Engineer: The target is Rpp21, from Archaea.

Target sequence: MPRQSPKTKDLARAIARKRVAGLISLSEKALRDGNQELSRRYAELASKIQSHYRIRPSLRYRVCKNCGSILVPGITSSTRLSSSRGYIVVKCMVCGTELHKVYKK

Starting minibinder: GDDDDDEKLIKILLEEKKLLLETGSKEDIEDFKEFVKDAAKVSPNFAPVAEEIIKVAEKKLAQ

Here is the predicted structure of the unmutated complex.
């Protein structure tokens, strides 16, 4: 079977990027509708496609790496400043995992 | 390589099909159908599965 050209891979990645954004939106909508399990399944699919096509930016701040929950500020995630250290702490409220988002420059 | 990548994508899309046909709005299903069409254009090994997904999606949209 012929290998895909570099231009074909770039086009596939662009198409997949649009789908990842769509799946994130579906995940958030399901969460707003109170269906947390469906929300998690859409977020999982988004993560699989992002990983498959190596899409940037990663879903590090959108989908919890530990439990797979969609991270929605004020619902499934909380944020706080660590101004002395120059980062924002994003906490997944479903599993308690914390990440740091650098913001000072 | 490429054959393994196609199998992974097929599995992902079949899972999405199941979710959308049970829980998706008509708009969500149409958006998915367009994605599947576009993916088939750039991944020819995917075309037979894409045709099947499109047929099922169109039947659901007609209900």

Analyst: The structures are computed, and every effect on binding is a judgment from the modelled interface, with nothing measured.

Engineer: What does L20K do to the binder?

Analyst: It ranks worse. L20, in the binder's first helix, rests against target L26 and Y42, whereas the lysine variant has no reliable placement. A positive charge may suit that hydrophobic patch poorly. The starting design remains the template.

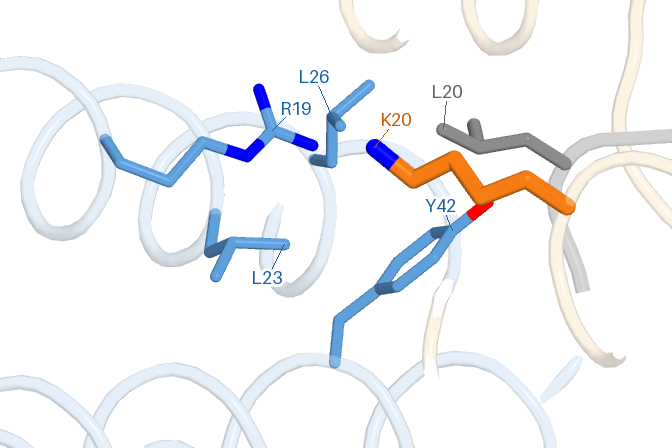
L20K near target R19, L23, L26 and Y42, with the old side chain gray, the new one orange and target residues blue. Here and below, any dashes link polar atoms that lie close in one sampled model; the text counts only contacts that most of the models share.

Engineer: And F35M with V42T?

Analyst: Predicted binding is reduced. In the binder's second helix, F35 lies against target I15 and R19, and V42 against target L11, A12 and I15. The variant's position becomes uncertain. Losing the aromatic ring or adding a hydroxyl to a nonpolar contact could each be responsible.

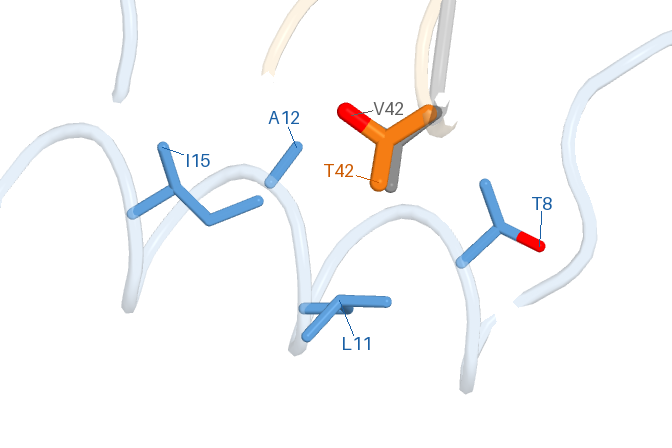
V42T near target L11, A12 and I15, with the variant laid onto the earlier design's pose.

Engineer: How does D5R fare?

Analyst: It is expected to enhance affinity and becomes the template. Early in the first helix, D5 sits against target H52. Arginine keeps that contact and adds a hydrogen bond to the histidine's backbone, probably helped by its longer reach and hydrogen-bond donors.

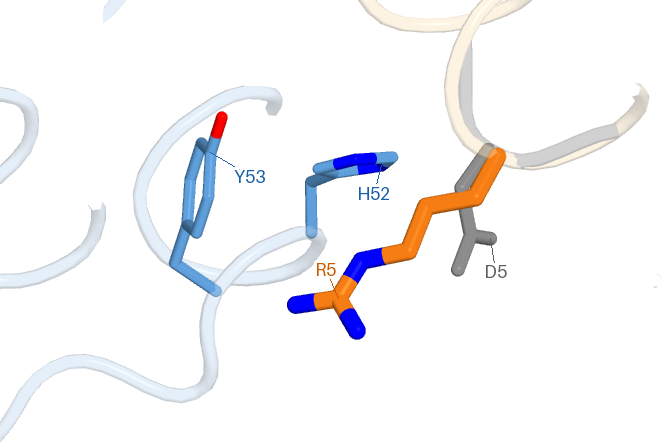
D5R beside target H52 and Y53.

Engineer: What about E16W and F32D?

Analyst: That variant scores far below the template. Binder E16 forms a salt bridge with target R19 and contacts target L23 and L45, while binder F32 leans on the same arginine. Tryptophan cannot form that bridge, and aspartate lacks the ring's surface. No dependable complex emerges, and either substitution might be why.

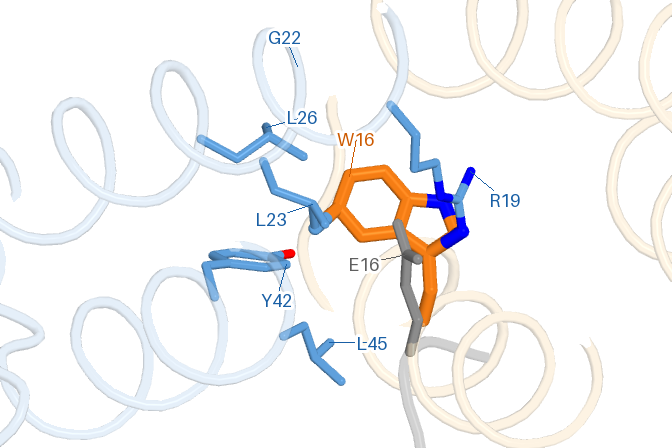
E16W among target R19, L23, L26, Y42 and L45.

Engineer: G1H together with K8R?

Analyst: The pair is predicted to be advantageous and joins the template. Binder K8 only grazed target H52, and neither new residue makes a steady contact. Elsewhere, binder V42 gains a backbone hydrogen bond to target Q4, and binder D28 loses its salt bridge to target K29. These contacts don't explain the gain.

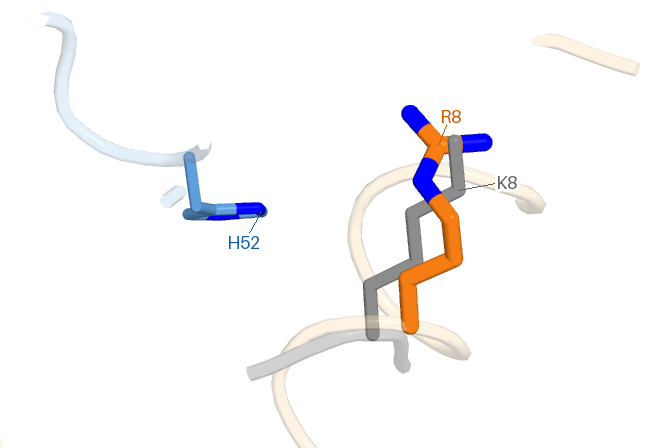
K8R near target H52.

Engineer: What happens with E16S?

Analyst: It is expected to reduce affinity sharply. Short, neutral serine cannot replace the glutamate's salt bridge to target R19, and offers little surface to target L23 and L45. The model cannot place the variant with confidence. As a lone substitution, this singles out binder position 16 as important, probably for its charge.

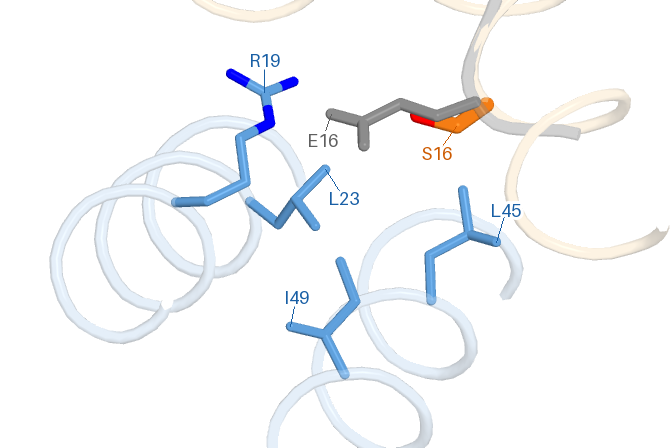
E16S near target R19, L23, L45 and I49.

Engineer: And D31S with D38E?

Analyst: The variant ranks far worse. In the binder's second helix, D31 just brushes target R19 and D38 rests on target I15. Afterwards there is no trustworthy pose. Removing an acid near the arginine might matter, as might lengthening the other, but these modest contacts don't account for so large a drop.

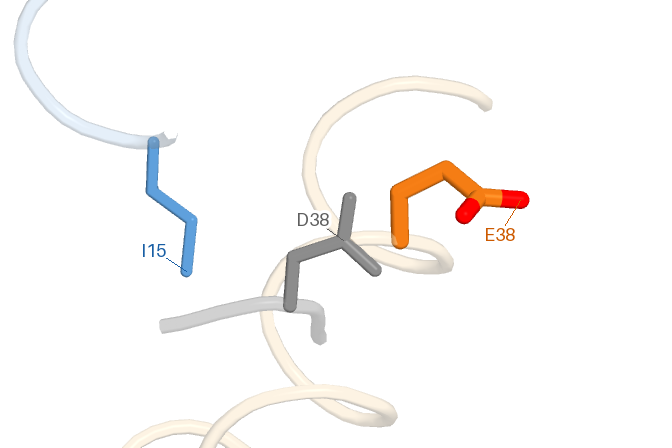
D38E beside target I15.

Engineer: How about R5E and L9K?

Analyst: Predicted binding is greatly reduced. Binder R5 hydrogen-bonds to the backbone of target H52, and binder L9 nestles against target H52 and Y53. Glutamate lacks arginine's donors, and lysine brings charge to an aromatic surface. Either could explain why the variant finds no convincing fit.

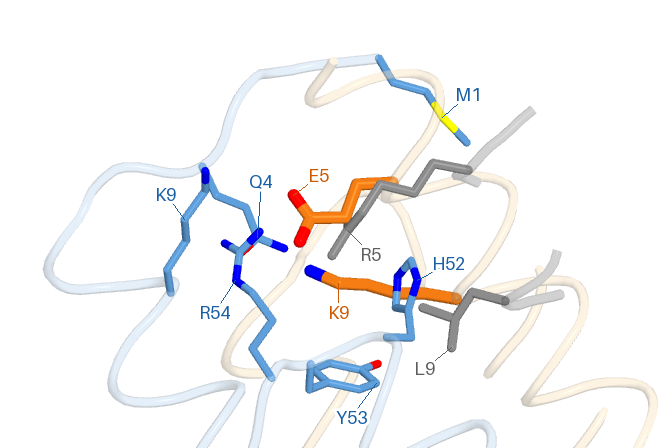
R5E and L9K near target H52, Y53 and R54.

Engineer: I12P with F46M?

Analyst: Together they are predicted to be very damaging, leaving the binding mode unresolved. Binder I12 lies against target K48 and I49, while F46, in a binder loop, has no steady target contact. Proline in mid-helix is the likelier cause, since it breaks backbone hydrogen bonding, though the methionine isn't cleared.

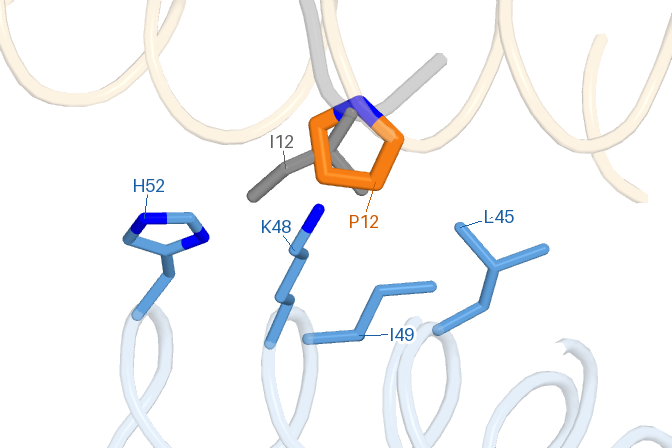
I12P near target L45, K48, I49 and H52.

Engineer: What do R5Y and L19V give?

Analyst: A variant that scores far below the template. Binder L19 fits against target L38, R41 and Y42, which the shorter valine may not reach, and valine also favors helices less. Tyrosine may not reproduce binder R5's hydrogen bonding at target H52. Without a credible pose, the two effects can't be separated.

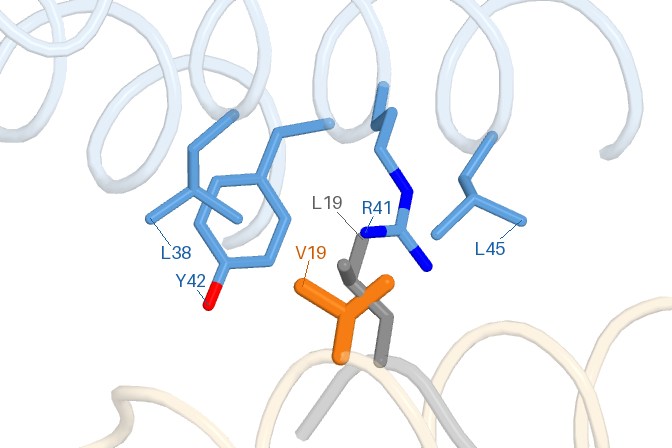
L19V near target L38, R41, Y42 and L45.

Engineer: And L20W with F46M?

Analyst: This ranks far worse. Binder L20 contacts target Y42 in the template, but the variant has no well-defined placement. Tryptophan may be too bulky there. However, F46M appears in both this variant and the proline one, so an effect on the binder's own fold remains possible.

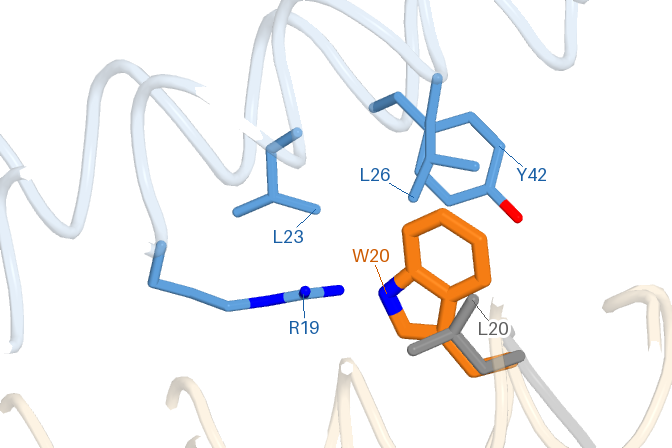
L20W near target R19, L23, L26 and Y42, with the variant laid onto the earlier design's pose.

Engineer: What about T23H and E30R?

Analyst: Predicted binding is greatly improved, and both enter the template. At the end of the binder's first helix, histidine keeps threonine's contact with target L38 but gives up its hydrogen bond to target Y42. Binder position 30 has no steady target contact before or after. Binder D28 regains its salt bridge to target K29, which may help, but neither substitution can be credited alone.

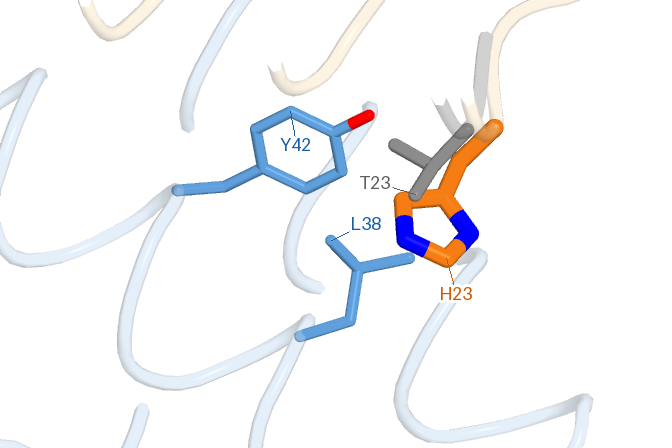
T23H beside target L38 and Y42.

Engineer: L20Q with A39M?

Analyst: The variant scores above the template and replaces it. In the binder's second helix, A39 scarcely reached target I15 and Y53, whereas the longer methionine settles against both. Glutamine trades binder L20's packing on target Y42 for glancing contacts with target R19, L26 and Y42, and binder F32 loosens from target R19. The methionine plausibly supplies the gain, with a neutral, moderately sized glutamine accommodated, but neither is tested alone.

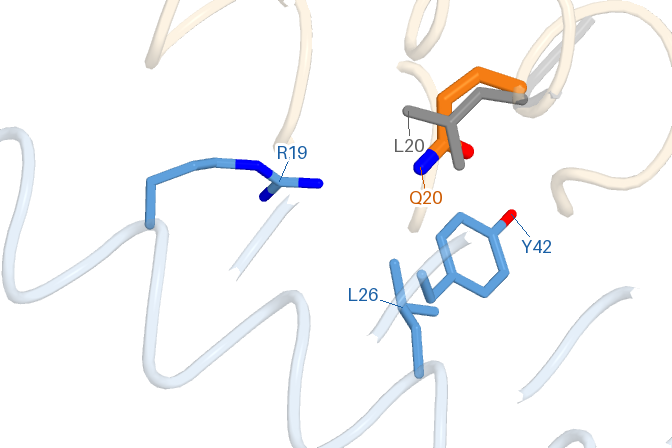
L20Q near target R19, L26 and Y42.

Engineer: How do F32Y and F35Y do?

Analyst: Predicted binding is essentially unchanged, so the template stays. Binder Y35 covers target I15 and R19 as phenylalanine did, and binder position 32 still only skims that arginine. The rings appear to do the work, with the hydroxyls adding little.

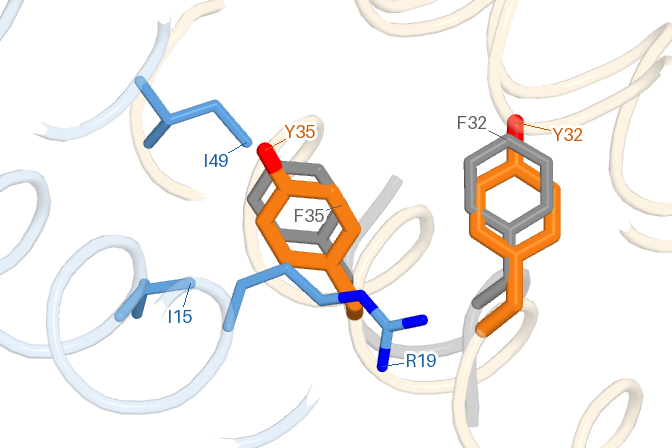
F35Y and F32Y near target I15, R19 and I49.

Engineer: And E15D with H23R?

Analyst: The pair ranks about level and isn't kept. Binder E15 bridges to target R41 and contacts target L45; aspartate bridges to target K48 instead. Binder R23 still touches target L38 and pairs with target E37, but sits near the like-charged target R41. That arginine gains binder E22 as a partner, while binder D28 loses target K29. The gains and losses may cancel.

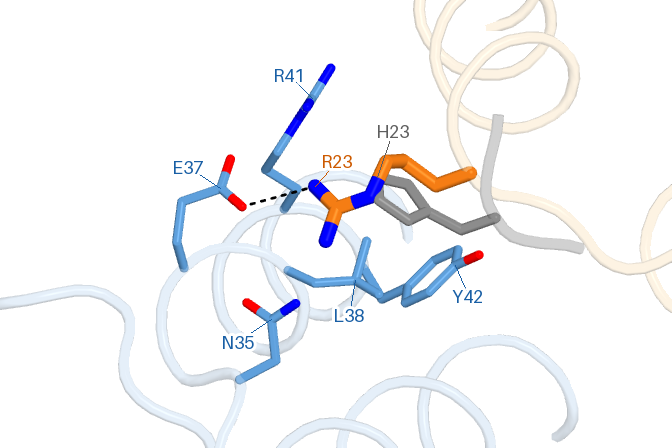
H23R near target E37, L38, R41 and Y42.

Engineer: What about R5K and E16D?

Analyst: They are predicted to be tolerated, with no clear gain, so the template stands. Binder K5 keeps the backbone hydrogen bond to target H52, though it loses a further bond to that residue and approaches the positive target R54. Binder D16 retains both the bridge to target R19 and the contact with target L45. Set beside serine, this suggests the acid matters more than its length.

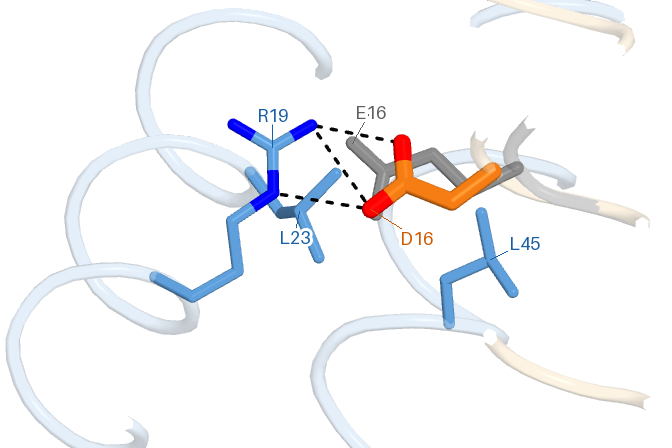
E16D near target R19, L23 and L45.

Engineer: Which design comes out best overall?

Analyst: The one carrying G1H, D5R, K8R, L20Q, T23H, E30R and A39M. It ranks far better than the start, with a confidently predicted interface.

Final sequence: HDDDRDERLIKILLEEKKLQLEHGSKEDIRDFKEFVKDMAKVSPNFAPVAEEIIKVAEKKLAQ

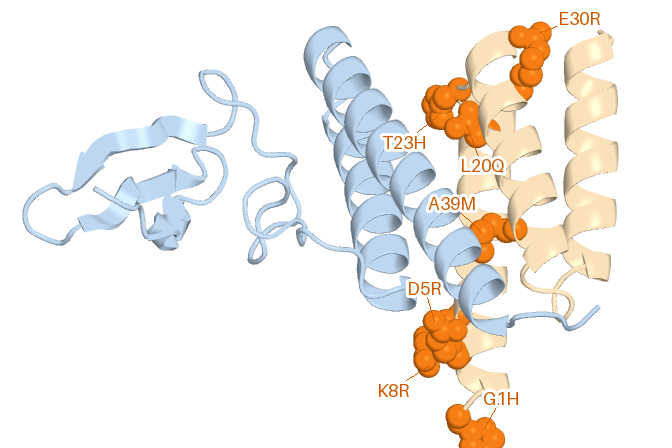
The final complex, with the target pale blue, the binder pale orange and side chains that differ from the start as orange spheres.

Engineer: So what does this target want from a binder?

Analyst: The predictions favor an acid at binder position 16, facing target R19, and a long hydrogen-bond donor, arginine or lysine, at position 5, facing target H52. Along the first helix they favor nonpolar packing: binder L9 on target Y53, I12 on target K48 and I49, and L19 on target L38, R41 and Y42. The second helix covers target I15 with an aromatic ring at 35, methionine at 39 and valine at 42. Binder H23 contacts target L38, and acids at binder positions 15 and 28 pair with target R41 and K29. Most of these preferences are inferred from contacts and paired substitutions.

The clearest things to avoid are removing the acid at 16 and placing lysine at 20. With less certainty, the predictions also disfavor tryptophan at 20, proline within the first helix, and smaller or more polar residues at 9, 19 and 42.